Designing a minibinder for an LprI-like domain

The binder covers a helical surface on the lysozyme inhibitor LprI-like N-terminal domain-containing protein of Methyloceanibacter superfactus, where hydrophobic side chains lie among polar and charged ones. The structures here are models, and computation, not experiment, decides whether a swap strengthens binding, weakens it or leaves it alone.

Target sequence: MGQRPDEQLRALVRAQKAWIAYRDENCTFEDELAFGGTSIGGNYSACLCALSHERVEDFARIRQHLLFGN

Starting 80-residue binder: SMSAKSIFDAIMEIFEEVKKGSGEKVVEKLKKMSPENAAKVIAFALMNFERPDDYPPKEVVKALKKFAKERGLDVKAVFD

The predicted pose of the binder on its target:
């Protein structure tokens, strides 16, 4: 029924590790397509920051829908 | 009540201050947690934010690391 706090945290950590791997590979992929793997103007770094900002917003939505308002 | 608050809620409370770029307010909220919970929250935050250069502001990441160091919290192996 409800998950225990430790199992909730372990599941979150597993999901986040997978997401971080995606973030890093996606930004490598976008940089390779656009610039042949050279980060001109900081494009790779900007991609990491943009995706990380978006993920924080995802967690805010999850919190509202799953923990308080389902 | 105590049962209404989860570790996910604690992480999100810290993330709100991370978004604002306030290392001072991040520290204020960490002080209200048990050392065990603070270590988990910091470890999770660093997993996400240690690598990006421009988000969040670096003073936030430094505040997280300083808090853990000052209190002897092990935040590198928490989720291994």
């Amino acid at each position: 029924m409800g998950q225990r706090p430790d199992e909730q945290l372990r599941a979150l950590v597993r999901a986040q590790k997978a997401w971080i791997a995606y973030r890093d590979e996606n930004c490598t992929f976008e940089d390779e397509l656009a610039f042949g793997g050279t980060s001109i103007g900081g494009n790779y770094s900007a991609c990491l920051c943009a995706l990380s900002h978006e993920r924080v917003e995802d967690f805010a939505r999850i919190r509202q829908h799953l923990l308080f308002g389902n | 009540s105590m049962s209404a608050k989860s570790i996910f809620d604690a992480i999100m409370e810290i993330f709100e201050e991370v978004k604002k770029g306030s290392g001072e307010k991040v520290v204020e909220k960490l002080k209200k947690m048990s050392p065990e919970n603070a270590a988990k929250v910091i470890a999770f935050a660093l997993m996400n934010f240690e690598r990006p250069d421009d988000y969040p502001p670096k003073e936030v990441v430094k505040a997280l690391k300083k808090f853990a160091k000052e209190r002897g919290l092990d935040v590198k192996a928490v989720f291994d």

Each trial swaps binder residues in the parent sequence, the best design so far, and is compared with it. Residues belong to the binder unless marked as the target's.

Q: What does Asp9Ser do in helix 1?

A: It is predicted to leave binding about the same, so the parent stays. Asp9 forms a salt bridge with target Arg63, while serine makes no lasting contact. The bridge appears dispensable.

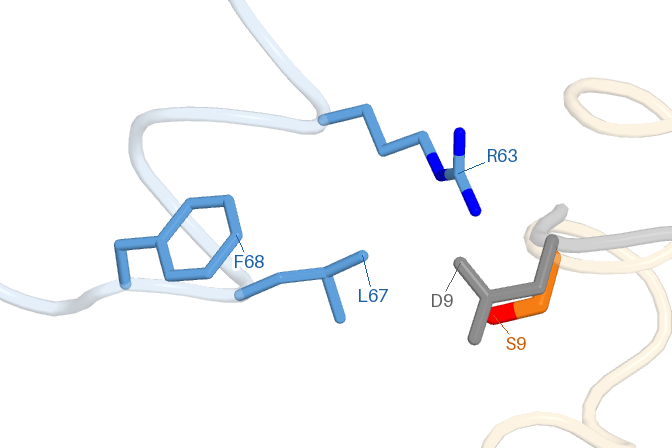
Asp9Ser with target Arg63, Leu67 and Phe68, showing the old side chain in gray, the new in orange and the target's residues in blue. Dashes in these pictures mark polar contacts in a single prediction; the text counts only contacts that most of the models share.

Q: How does Asp9Val + Phe79Leu fare?

A: Predicted binding holds steady, and neither swap is kept. The bridge to target Arg63 goes again. In a loop, Phe79 rests against target Leu9 and Val13 and makes a backbone hydrogen bond with target Lys17; the smaller leucine retains only the Val13 contact.

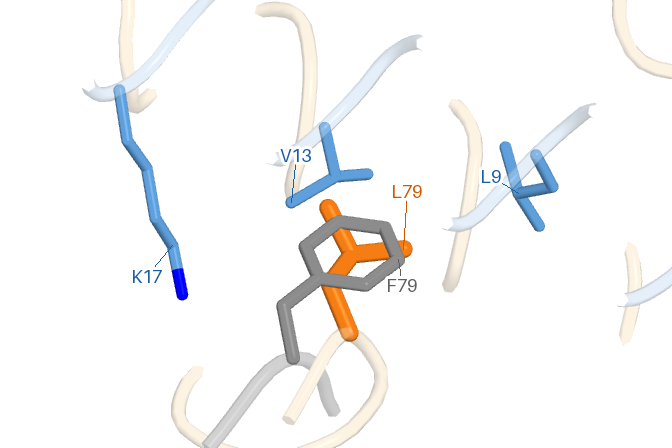
Phe79Leu with target Leu9, Val13 and Lys17.

Q: What follows from Ala4Ser + Arg51Lys, both in loops?

A: The pair is predicted to improve binding and enters the parent sequence. Neither residue at position 4 holds a target contact. Lys51 preserves arginine's salt bridge to target Asp24 and hydrogen bond to target Tyr44, and adds packing against target Asp24 and Leu48. That suggests lysine matters, though this trial cannot separate the swaps.

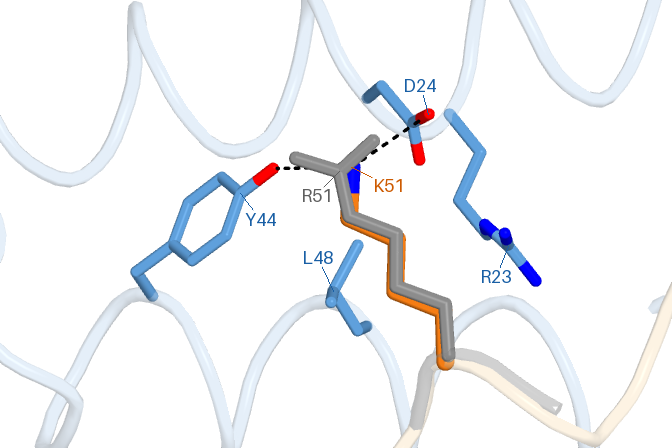
Arg51Lys with target Arg23, Asp24, Tyr44 and Leu48.

Q: What about Lys20Tyr in helix 1?

A: No real change in binding is predicted, and Lys20 stays. Neither side chain engages the target, so the ring has nothing to grip there.

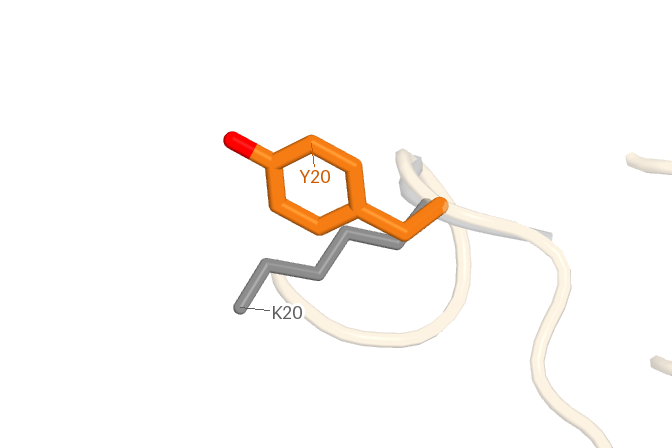
Lys20Tyr, with no target residue near enough to draw.

Q: How does the loop respond to Lys51Asn + Asp54Asn?

A: These swaps are predicted to impair binding severely and are discarded. Short, neutral Asn51 only grazes target Arg23, giving up lysine's salt bridge, hydrogen bond and packing. Position 54 brushes target Cys49 either way. Position 51 is the likelier cause, although two charges vanish together.

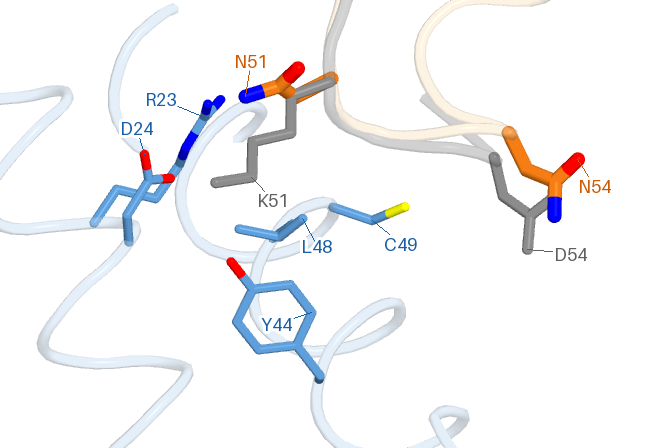
Lys51Asn + Asp54Asn with target Arg23, Asp24, Tyr44, Leu48 and Cys49.

Q: What happens with Glu16Ser in helix 1?

A: Binding is expected to stay level, and the parent stands. Glu16 only skims target Ala60, so serine has little contact to lose.

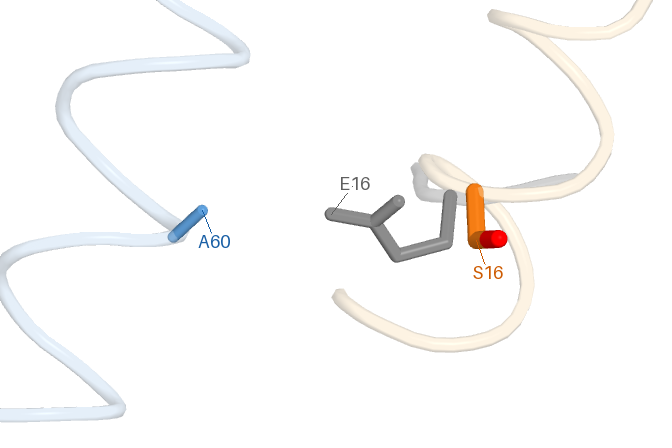
Glu16Ser with target Ala60.

Q: What is the effect of Met12Trp, also in helix 1?

A: It is predicted to preserve binding and is not adopted. Tryptophan lies against target Phe59 and Arg63 just as methionine does. The site seems to accept a larger hydrophobic group without rewarding it.

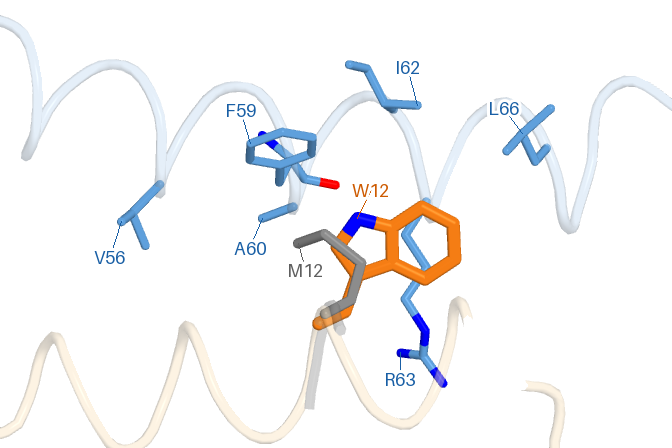
Met12Trp with target Val56, Phe59, Ala60, Ile62, Arg63 and Leu66.

Q: What does Asn48Asp do in helix 3?

A: It is predicted to impair binding, so the parent stays. Asn48 hydrogen-bonds to target Gln16 and makes a backbone hydrogen bond with target Arg23. Aspartate trades these for a salt bridge to that arginine, but sits near the like charge of target Asp24. Neighbouring Met47 also loses target Gln16 and Ile20. Repulsion and lost contacts probably outweigh the bridge.

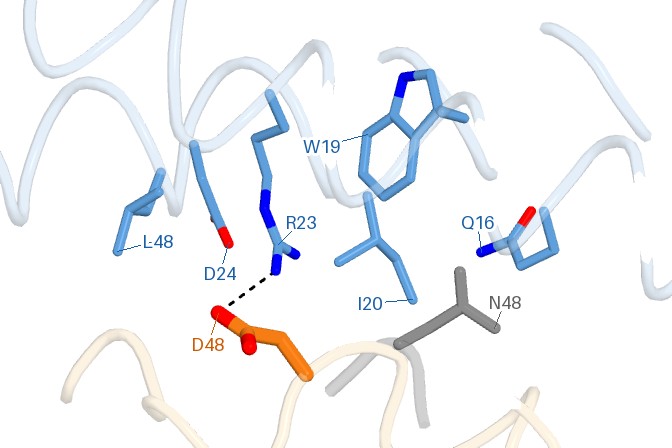
Asn48Asp with target Gln16, Trp19, Ile20, Arg23, Asp24 and Leu48.

Q: How does Glu13Tyr + Phe79Ile compare?

A: The combination is predicted to impair binding sharply and is dropped. In helix 1, Tyr13 loses glutamate's faint contact with target Arg63. Ile79 merely brushes target Val13 and Lys17, and Ile7 loses target Leu9. Since leucine was tolerated at position 79, isoleucine's branching near the backbone may fit poorly, but Tyr13 could also be responsible.

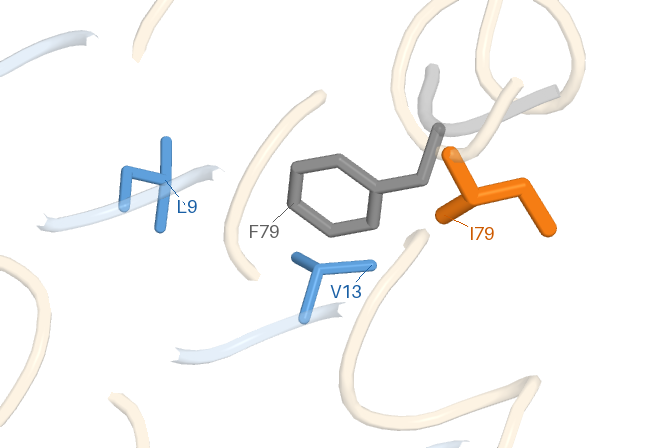
Phe79Ile with target Leu9 and Val13.

Q: What comes of Ile7Val + Asp9Ser in helix 1?

A: Together they are predicted to improve binding, and both are carried forward. Val7 still meets target Leu9, while Ser9 gives up the bridge to target Arg63. Phe8 leaves that arginine and gains target Gln8, and Ile11 and Met12 now reach target Leu12. Asp9Ser alone was neutral in an earlier parent, so the smaller valine may be letting the helix settle more snugly.

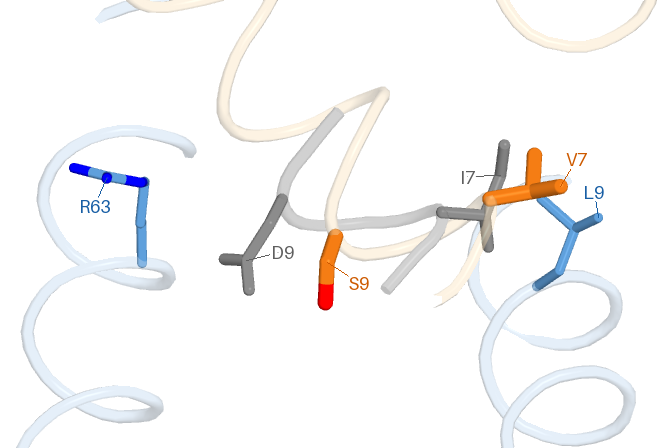
Ile7Val + Asp9Ser with target Leu9 and Arg63.

Q: What if Lys51Arg restores the starting residue?

A: The reversal is predicted to impair binding, and lysine remains. Arginine keeps the salt bridge to target Asp24 and the hydrogen bond to target Tyr44, but lacks lysine's packing against these two and target Leu48. With charge unchanged, shape seems decisive, supporting lysine's role in the earlier gain.

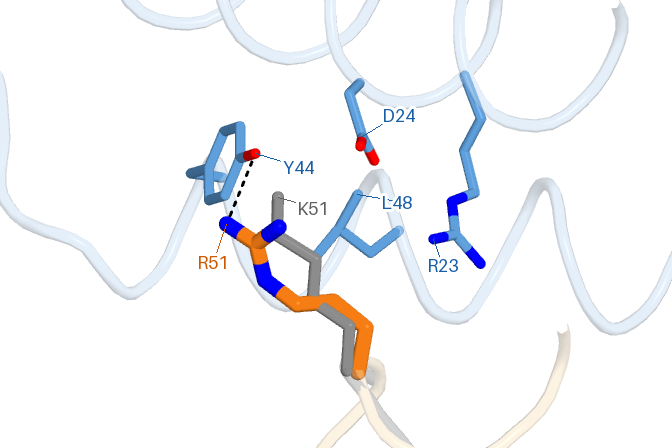
Lys51Arg with target Arg23, Asp24, Tyr44 and Leu48.

Q: What does Pro52Val do next door?

A: Valine is predicted to improve binding and joins the parent sequence. It keeps proline's contacts with target Leu48 and Cys49 and adds target Ser52, while Phe44 gains target Phe59. Removing proline's ring may let the loop fit better, even though Lys51 loses its hydrogen bond to target Tyr44 and its packing on target Leu48.

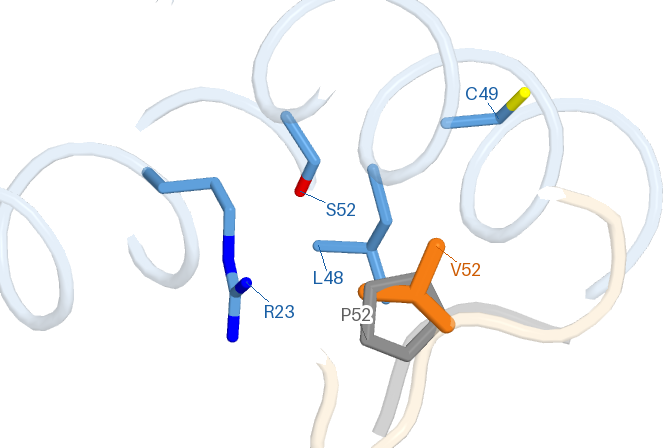
Pro52Val with target Arg23, Leu48, Cys49 and Ser52.

Q: How does Lys19Ala + Asn48Ser turn out?

A: Predicted binding is essentially unchanged, so neither is adopted here. In helix 1, Lys19 lies against target Val56 and Glu57 and forms a salt bridge with the latter; alanine only grazes the valine. Ser48 keeps both of asparagine's hydrogen bonds. The swaps could each be neutral, or could cancel.

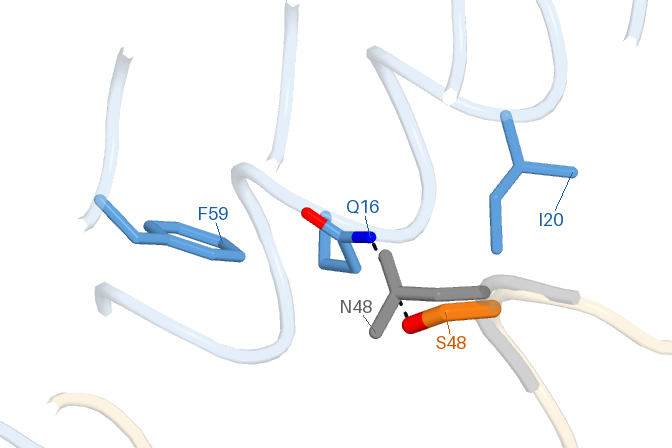
Asn48Ser with target Gln16, Ile20 and Phe59.

Q: What results from Glu13Asp + Lys40Phe?

A: The pair is predicted to impair binding greatly and is set aside. Asp13 gains a salt bridge to target Arg63. In helix 3, Phe40 presses against target Leu9 and Val13, where lysine only skimmed the leucine. These gains do not explain the result. Ile11 loses target Leu12 and Phe8 loses target Gln8, hinting that helix 1 is displaced, but neither swap can be singled out.

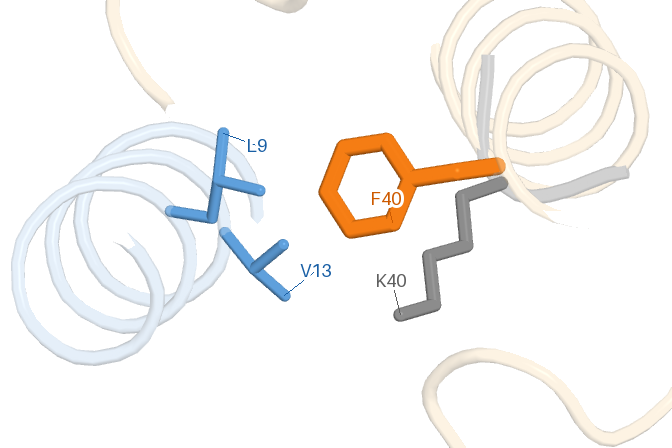
Lys40Phe with target Leu9 and Val13.

Q: What does Asn48Ser do alone?

A: It is predicted to improve binding and is kept. Serine retains the hydrogen bond to target Gln16 and the backbone one with target Arg23, while Met47 regains target Lys17. A smaller neutral group may fit this polar spot more easily. By inference, Lys19Ala offset this benefit earlier.

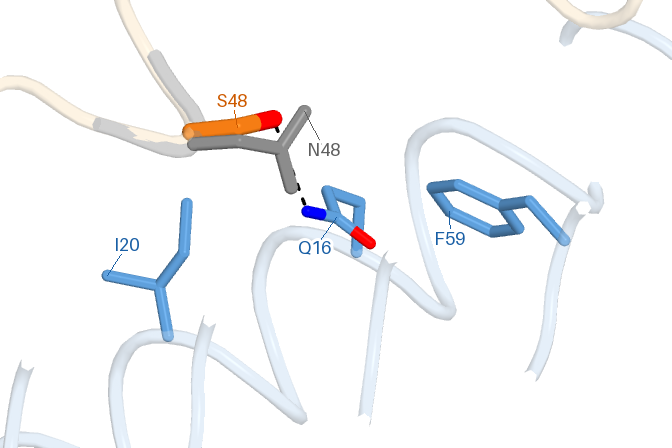
Asn48Ser with target Gln16, Ile20 and Phe59.

Q: What is the outcome of Met12Asp + Phe44Met?

A: These swaps are predicted to impair binding heavily, and the parent stands. Asp12 forms a salt bridge with target Arg63 but abandons target Leu12 and Phe59. In helix 3, Met44 keeps target Leu12, Val13 and Gln16 but also loses target Phe59. A charge beside this hydrophobic patch and the missing ring could both be costly.

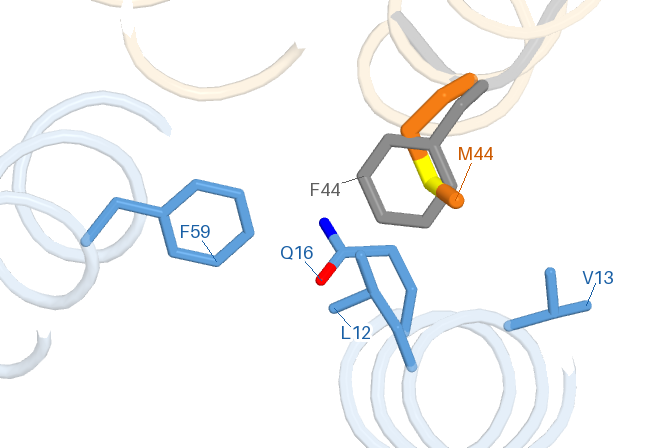
Phe44Met with target Leu12, Val13, Gln16 and Phe59.

Q: What does Tyr55Arg do in the loop?

A: Arginine is predicted to impair binding and is not kept. Tyr55 spreads across target Cys49, Ser52, His53 and Val56, whereas arginine finds no stable partner. A flat ring apparently suits this surface better than a flexible, charged chain.

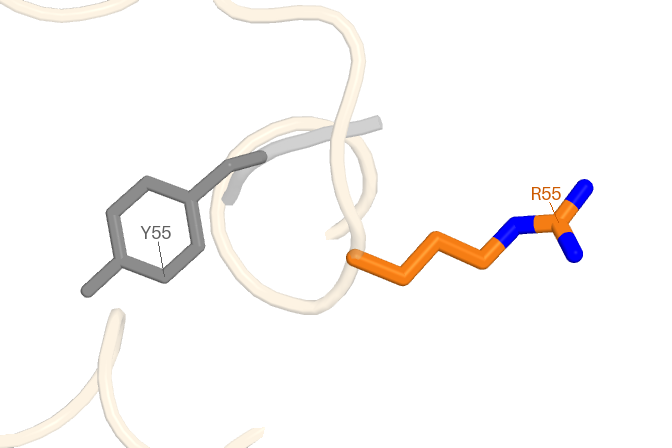
Tyr55Arg, with the old binder laid onto the new pose and no target residue near enough to draw.

The best design carries Ala4Ser + Ile7Val + Asp9Ser + Asn48Ser + Arg51Lys + Pro52Val. It is predicted to bind far better than the start, with a confidently modelled interface.

Final sequence: SMSSKSVFSAIMEIFEEVKKGSGEKVVEKLKKMSPENAAKVIAFALMSFEKVDDYPPKEVVKALKKFAKERGLDVKAVFD

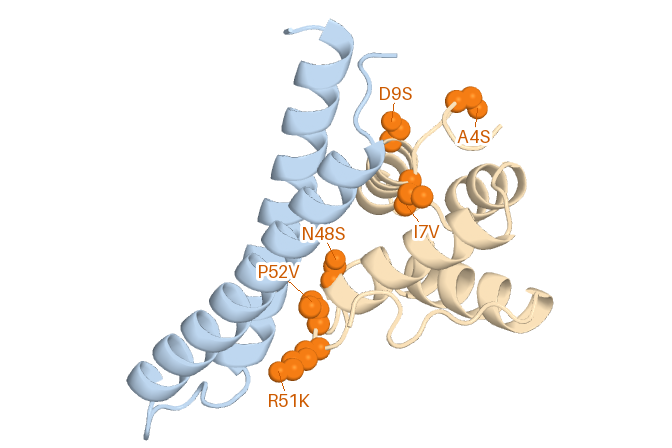
The final complex, with the target pale blue, the binder pale orange and side chains that differ from the start as orange spheres.

The predictions favor hydrophobic cover for target Leu9, Leu12, Val13, Val56 and Phe59, supplied by the binder's Val7, Phe8, Ile11, Met12, Phe15, Phe44 and Phe79. In the loop, they favor lysine at 51 against target Asp24, valine at 52 and tyrosine's ring at 55. Position 48 does best with small, neutral serine bonding to target Gln16, and Lys19 appears worth keeping opposite target Glu57.

They argue against aspartate at 48 and arginine at 51 or 55. Paired swaps also caution against losing the charge at 51, putting one at 12, removing the ring at 44, or placing phenylalanine at 40 or isoleucine at 79. Extra salt bridges to target Arg63 come with no predicted gain; close fit seems to matter more.